# Editing a nanobody against translation machinery-associated protein 16

Target, translation machinery-associated protein 16 from Aulographales: MPASTRVHKVQKQIHKKKGSKISALHANSRDSQRLQRASARDDKLSRQTVLKNKLNQPYIHRISYILSALPAEATILSIPQTQDVLATYLCRHDAELESEKTSRRPGRPASSREAQLKKIRDSEEKEYNSGFWIPDLGDADNVAKFRNWGGTWGGLSVLKFVRITTDGKRLDSSFPPGGKS

Starting nanobody: QVQLVESGGGLVQAGDSLRVSCAGSGFTFSGFFMGWFRQAPGKEREFVASILSPSLTYYADSVRGRFTISRDNAESMMYLQMNSLKPEDTAVYYCAARDPFDPELSGRGEFGYWGQGTQVTVSS

Computed backbone of the complex, before any changes:
Amino acid sequence: MPASTRVHKVQKQIHKKKGSKISALHANSRDSQRLQRASARDDKLSRQTVLKNKLNQPYIHRISYILSALPAEATILSIPQTQDVLATYLCRHDAELESEKTSRRPGRPASSREAQLKKIRDSEEKEYNSGFWIPDLGDADNVAKFRNWGGTWGGLSVLKFVRITTDGKRLDSSFPPGGKS
Amino acid sequence: QVQLVESGGGLVQAGDSLRVSCAGSGFTFSGFFMGWFRQAPGKEREFVASILSPSLTYYADSVRGRFTISRDNAESMMYLQMNSLKPEDTAVYYCAARDPFDPELSGRGEFGYWGQGTQVTVSS
Repeated sequence: MPASTRVHKVQKQIHKKKGSKISALHANSRDSQRLQRASARDDKLSRQTVLKNKLNQPYIHRISYILSALPAEATILSIPQTQDVLATYLCRHDAELESEKTSRRPGRPASSREAQLKKIRDSEEKEYNSGFWIPDLGDADNVAKFRNWGGTWGGLSVLKFVRITTDGKRLDSSFPPGGKS
Repeated sequence: QVQLVESGGGLVQAGDSLRVSCAGSGFTFSGFFMGWFRQAPGKEREFVASILSPSLTYYADSVRGRFTISRDNAESMMYLQMNSLKPEDTAVYYCAARDPFDPELSGRGEFGYWGQGTQVTVSS
């Protein structure tokens, strides 16, 4: 689900509410002040939600992919199986990258799209080398909880998290991501 | 549009081997989770096997050790090698595909695309 759809919905609701309040306002200074404070608080909460969703979107995207790739009959994934899921995820843009590179004349700078995809790929590879942050798929109770996740950031708080490296190390981690634990 | 076409079904005797195939088109084959299901007359469709990669394969208990799922992403093909076939393996075998980036993630591993099926009949 693209983040722009959620952000647009929130912004539309705020504008509708402000427009209605403005048209109803008149000389009553007390009522006008209360309405302005409520509207300002709503705007601040909307902006915080939008920023929070943007910062969390890459993690929600990867965790949604992992959930989708988890077969219904699996109780856990082994480290090699987890690495296979992560390798498949990291390579998700490779075909588009190759297409952008092939269609570009040699010696010319990368397109804006090519540069964006390369940055994502490099960033995720760097993270994977030191520990890619994901739910713990080696714990059956955690996998069962993970299957009940509804796709929200807050819903991840009940899960245990780990970092899995390219060489197969498992390191305990936390929610939210912020460091190795 | 996603299309899945099964082939290779037929009539065999108990103990024989048979390989069924699935050709995929209309999607990036390598990016999809692929699977085989089967349905015997009068029964519910049941899971047989699924594959994302060579190390991420899953089998129903009834076929484990006898069936092998595989895929050839370059040819957009998935296969099910069925060895030591039994009469209870008689069913229509369906190819299935799942987009792991489907926005309606349920955590149930449900497949959204299906082929028409190929009949496998195992006589005693």

The site was mostly helical, with target H61 to A69 along one stretch, P80 to A95 along another, and a loop carrying P71 and E73 between them. The binder's CDR3 lay against H61, S64, Y65, S68, Y89 and R92, while its CDR2 reached the loop, Q81 and D84. Numbering is sequential along each chain, with no antibody scheme.

All structures and binding outcomes here were predicted by computer, not measured. Each mutant was compared with the parent sequence, meaning the best design up to that point.

## D99->P, L105->I, R108->K

In the binder's CDR3, L105 rested on target S64 and S68, while D99 grazed S68 and R108 grazed A72. The predicted effect of these edits was a large impairment, and the parent sequence stayed. No reliable pose emerged. Proline may have bent the loop unfavorably, but no edit was tested alone.

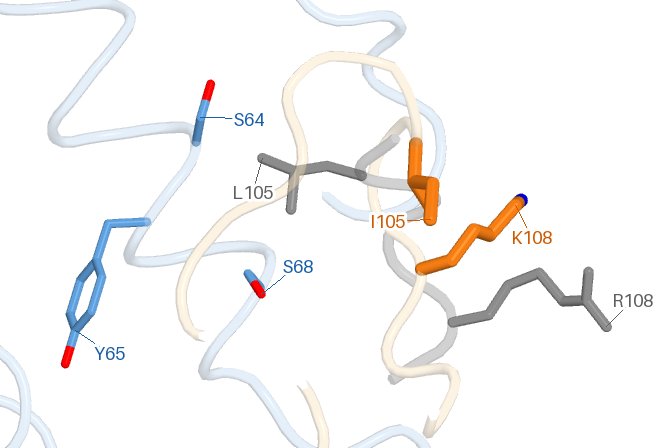
R108->K and L105->I overlaid on the parent pose near target S64, Y65 and S68, with old side chains gray, new ones orange and target residues blue. Dashes in these pictures mark polar contacts in a single prediction; the discussion ignores those that don't recur across predictions.

## F33->Q, D99->T, G107->V

Binder F33 in CDR1 lay against target P71. In CDR3, D99 brushed target S68, and G107 brushed L67 and R147. The modelled outcome was a loss of binding, so the edits were dropped. The mutant had no trustworthy placement. Valine tolerates fewer backbone shapes than glycine, which could have strained CDR3.

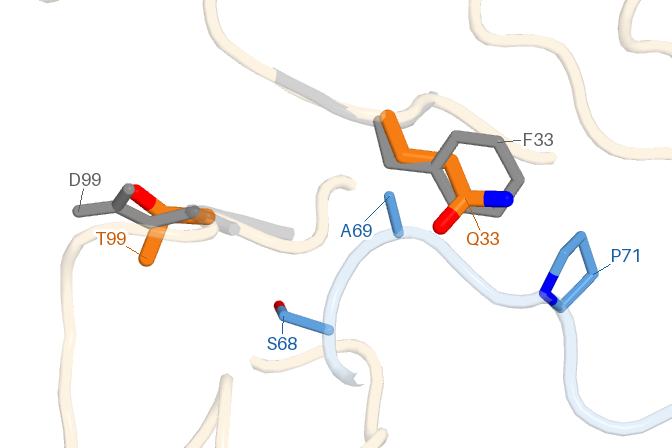
F33->Q and D99->T overlaid on the parent pose near target S68, A69 and P71.

## L56->F, F101->S, R108->Q

Binder L56 in CDR2 touched target Q81, F101 in CDR3 nestled against H61, Y65, Y89 and R92, and R108 skimmed A72. Relative to the parent sequence, these edits seemed to disfavor the predicted complex and were discarded.

The pose shifted, and binder S50 lost its hydrogen bond to target E73. F56 reached target L77, Q81 and V85, and Q108 remained marginal, but S101 held nothing steadily. Removing a large ring from an aromatic patch probably cost more than F56 added.

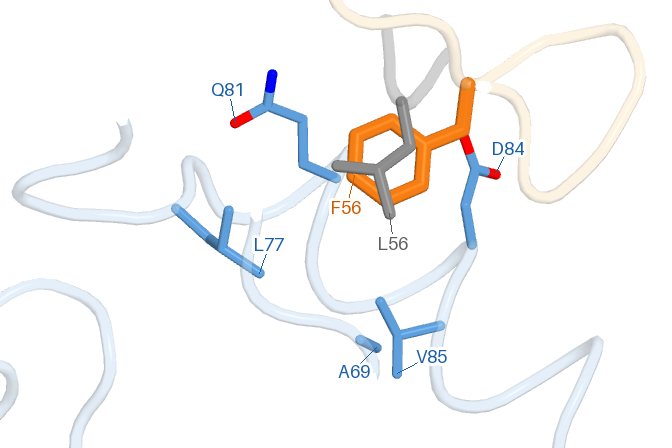
L56->F beside target L77, Q81 and V85.

## Y58->H, S106->K, G107->Q

Binder Y58 in CDR2 covered target P71, E73 and A74. S106 had no stable partner, and G107 grazed target L67 and R147. With these edits, computed binding went down, and the parent sequence stood.

H58 kept only target P71, K106 met S64, and Q107 brushed G151. In the shifted pose, binder L52 gained target A69, but binder F33, F47 and S50 let go of the target loop. The smaller ring at 58 may have helped loosen that edge.

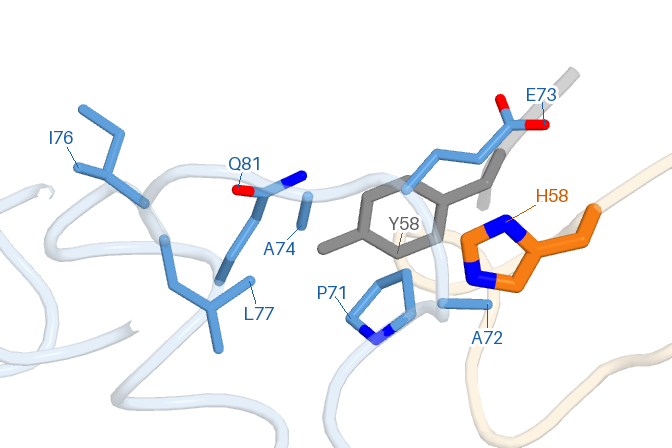
Y58->H beside target P71, E73 and A74.

## F33->L, L52->R

Binder F33 sat on target P71, and L52 in CDR2 lightly touched Y65 and A69. This mutant's predicted binding was judged much worse, and it was set aside. It found no convincing pose. A long, charged arginine plausibly fitted poorly against that largely nonpolar surface.

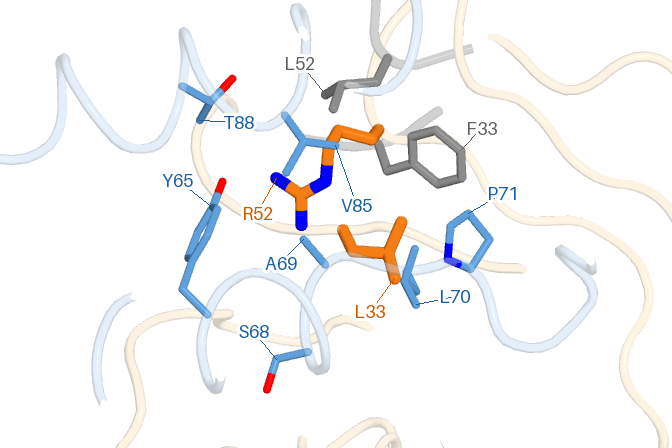
L52->R and F33->L near target Y65, A69 and P71.

## S55->L, P100->Q, G109->W

Binder S55 in CDR2 hydrogen-bonded to target D84 and, through backbone, Q81. In CDR3, P100 leaned on target Y65 and S68, with a backbone hydrogen bond to S68, and G109 skimmed L70 and A72.

After the edits, the binder was expected to hold far more loosely than the parent sequence, which was kept. Its placement was uncertain. Leucine lacks serine's hydroxyl for bonding to D84, and tryptophan may have crowded the target loop.

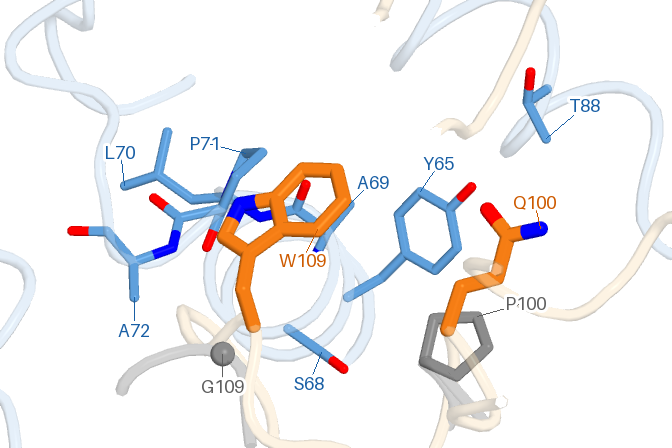
P100->Q and G109->W overlaid on the parent pose near target Y65, S68, L70 and A72.

## P54->H, F101->W, G107->D

Binder P54 in CDR2 had no lasting contact, F101 occupied the target's H61, Y65, Y89 and R92 patch, and G107 sat at the margin. The prediction was a severe impairment, so nothing carried forward. No dependable pose was found. Tryptophan may have been too big, though replacing proline and glycine could also have reshaped the loops.

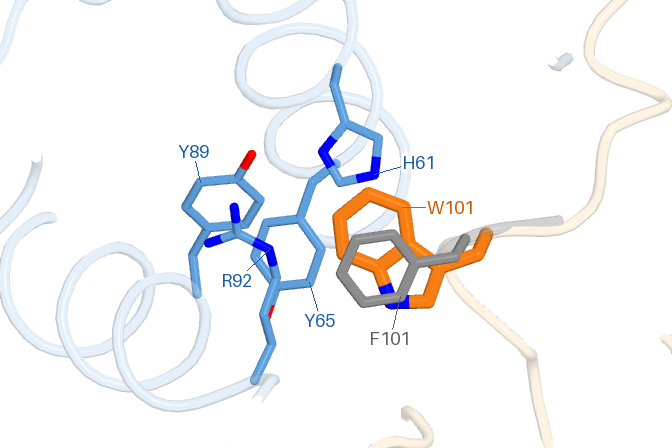
F101->W overlaid on the parent pose among target H61, Y65, Y89 and R92.

## P100->L, P103->F, E104->G

Binder P100 contacted target Y65 and S68, while its CDR3 neighbors P103 and E104 had no steady partners. The computed outcome was a large gain in binding, and this became the parent sequence.

L100 packed against target Y65 and A69 and kept the backbone bond to S68. F103 settled onto H61, S64 and Y65, while G104 stayed free. Binder S53 added packing with target D84, although S50 lost its bond to E73. The new hydrophobic side chains probably buried more of the helix face, but their shares cannot be separated.

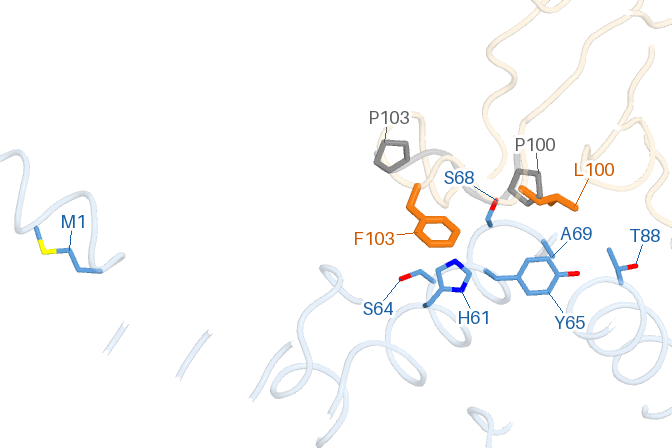
P100->L and P103->F against target H61, S64, Y65 and A69.

## G31->N, L105->D

Neither binder G31 in CDR1 nor, by this stage, L105 touched the target consistently. These edits seemed to favor the modelled complex, and both were carried forward.

N31 lay against target R92 and hydrogen-bonded to its backbone, a plausible source of the gain, since D105 found no partner. Binder R98 also added a bond to target S68, and R108 reached L67, while binder F33, F47 and L56 gave up some packing.

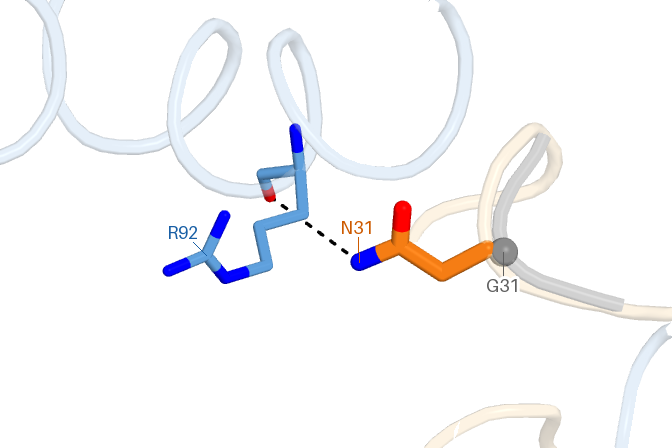
G31->N beside target R92.

## T28->Q, D99->Q, R108->Y

Binder T28 in CDR1 grazed target A95, and D99 grazed S68. R108 rested on target L67, close to the like-charged R147. With these edits, predicted binding fell sharply, and they were not kept. No credible pose remained, despite the removal of a possible repulsion. Every mutant replacing D99 fared poorly, so it may have supported CDR3's shape.

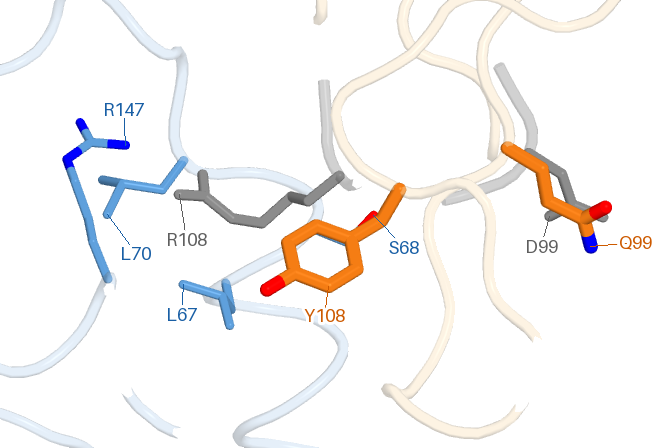
R108->Y and D99->Q overlaid on the parent pose near target L67, S68 and R147.

## F33->I, S106->G, G112->A

Binder F33 still lay on target P71, while S106 and G112 in CDR3 made no regular contact. This mutant's predicted binding was judged better, making it the new parent sequence.

None of the new residues touched the target steadily, so direct contacts do not explain the result. Elsewhere, binder L52 gained packing on target A69, G107 formed a backbone-to-backbone hydrogen bond with S68, and R108 left L67. Glycine at 106 may have let the loop settle closer.

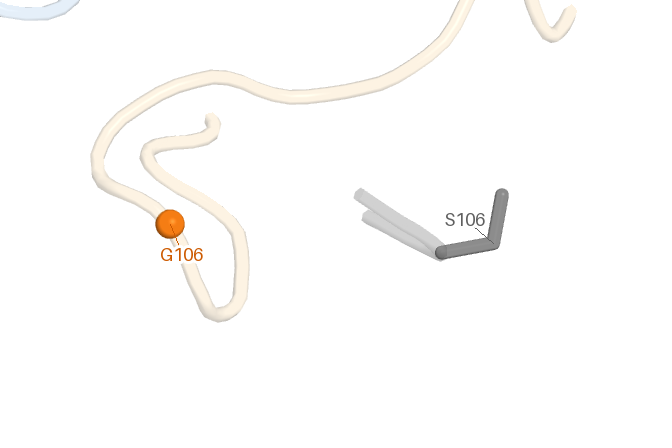
S106->G with the old binder overlaid on the new pose and no target residue close enough to draw.

## S55->E, L56->R

Binder S55 bonded to target Q81 and D84, and L56 lay against P71 and Q81. After these edits, the modelled hold was far looser, and the parent sequence remained. The mutant could not be placed with confidence. Glutamate probably repelled D84 where serine had donated a hydrogen bond, and arginine brought charge to a fairly greasy spot.

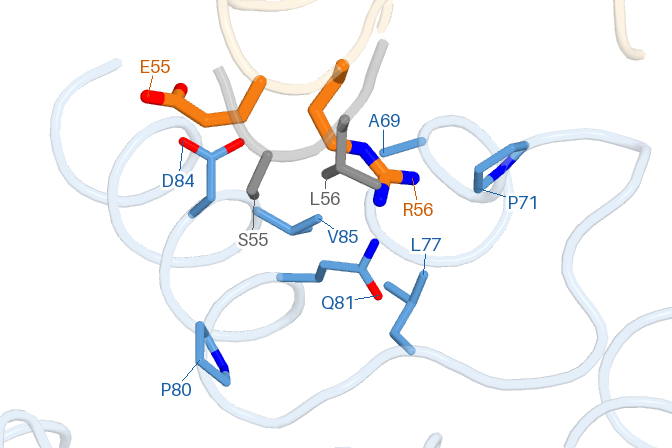
L56->R and S55->E near target P71, Q81 and D84.

## L56->P, Y58->R, F101->S

Binder L56 touched target P71 and Q81, Y58 touched E73, and F101 filled the aromatic patch. The prediction was a major impairment, and the edits were abandoned. No reliable pose survived, probably because packing was disturbed in both CDR2 and CDR3.

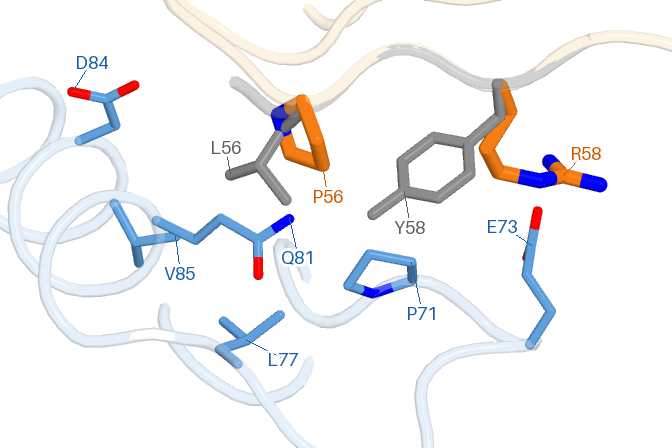
L56->P and Y58->R overlaid on the parent pose near target P71, E73 and Q81.

## L100->P, D105->L, A112->G

These edits restored starting residues. Binder L100 had covered target Y65 and A69 and bonded to S68, while D105 and A112 had no stable partners. The computed outcome was a loss of binding, leaving the parent sequence in place.

P100 retained Y65 and the S68 bond but missed A69, and L105 and G112 stayed free. Binder L52 also lost target A69, while L56 gained L77. Uncovering A69 was a likely cost.

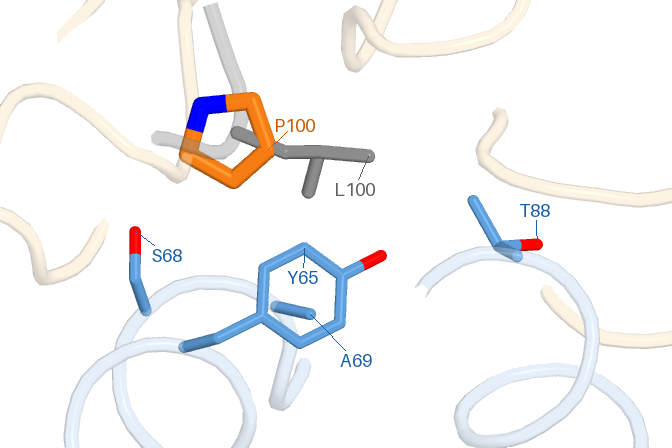
L100->P beside target Y65, S68 and A69.

## N31->K, L100->P

Binder N31 held target R92, and L100 engaged Y65, S68 and A69. These edits seemed to strongly disfavor the predicted complex and were rejected.

K31 kept the R92 contacts, but put a positive charge beside an arginine. Binder P100 and L52 again lost target A69, and G107 lost its bond to S68. New packing of binder L56 on target L77 and Y58 on A72 apparently did not compensate.

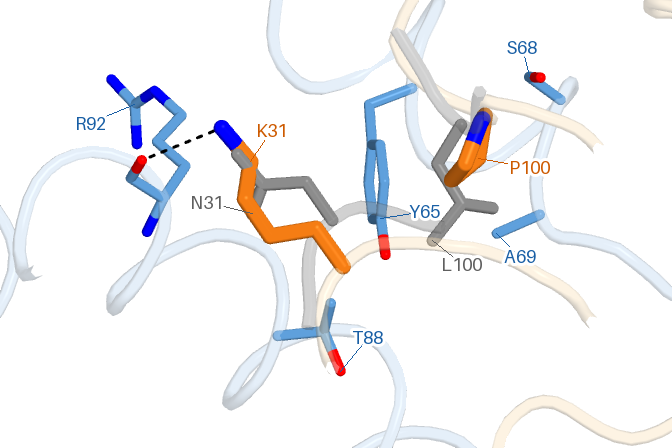
L100->P and N31->K near target Y65, A69 and R92.

## The best design and what this target wants

The best design: QVQLVESGGGLVQAGDSLRVSCAGSGFTFSNFIMGWFRQAPGKEREFVASILSPSLTYYADSVRGRFTISRDNAESMMYLQMNSLKPEDTAVYYCAARDLFDFGDGGRGEFAYWGQGTQVTVSS

It carried G31->N, F33->I, P100->L, P103->F, E104->G, L105->D, S106->G and G112->A. Its interface was confidently modelled, and its predicted binding was far better than the starting nanobody's.

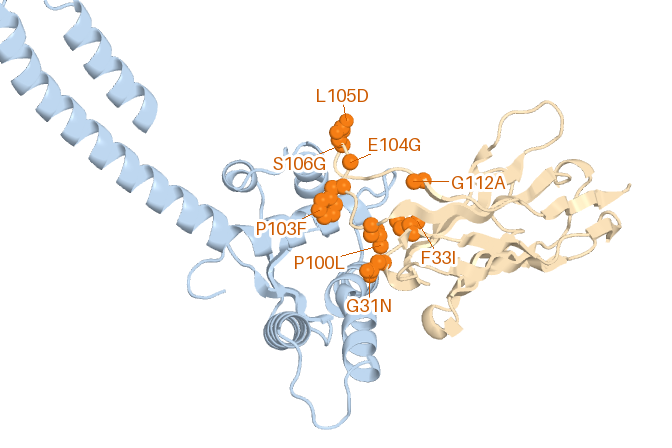
The final complex, with the target pale blue, the binder pale orange and side chains changed from the start as orange spheres.

Because edits came in groups, preferences at single positions are inferences. The predictions favored hydrophobic cover around target Y65: phenylalanine at binder 101 and 103 over the H61 end, and leucine at 100 and 52 over A69. Target S68 anchored backbone hydrogen bonds with binder R98, L100 and G107.

Around that core, they favored small hydroxyl side chains at binder 53 and 55 for target D84, leucine at 56 against P71 and Q81, tyrosine at 58 against E73, and neutral asparagine at 31 beside R92.

They disfavored mutants that resized binder F101, restored proline at 100, replaced D99 or G107, or put charges at 31, 52, 55, 56 or 58.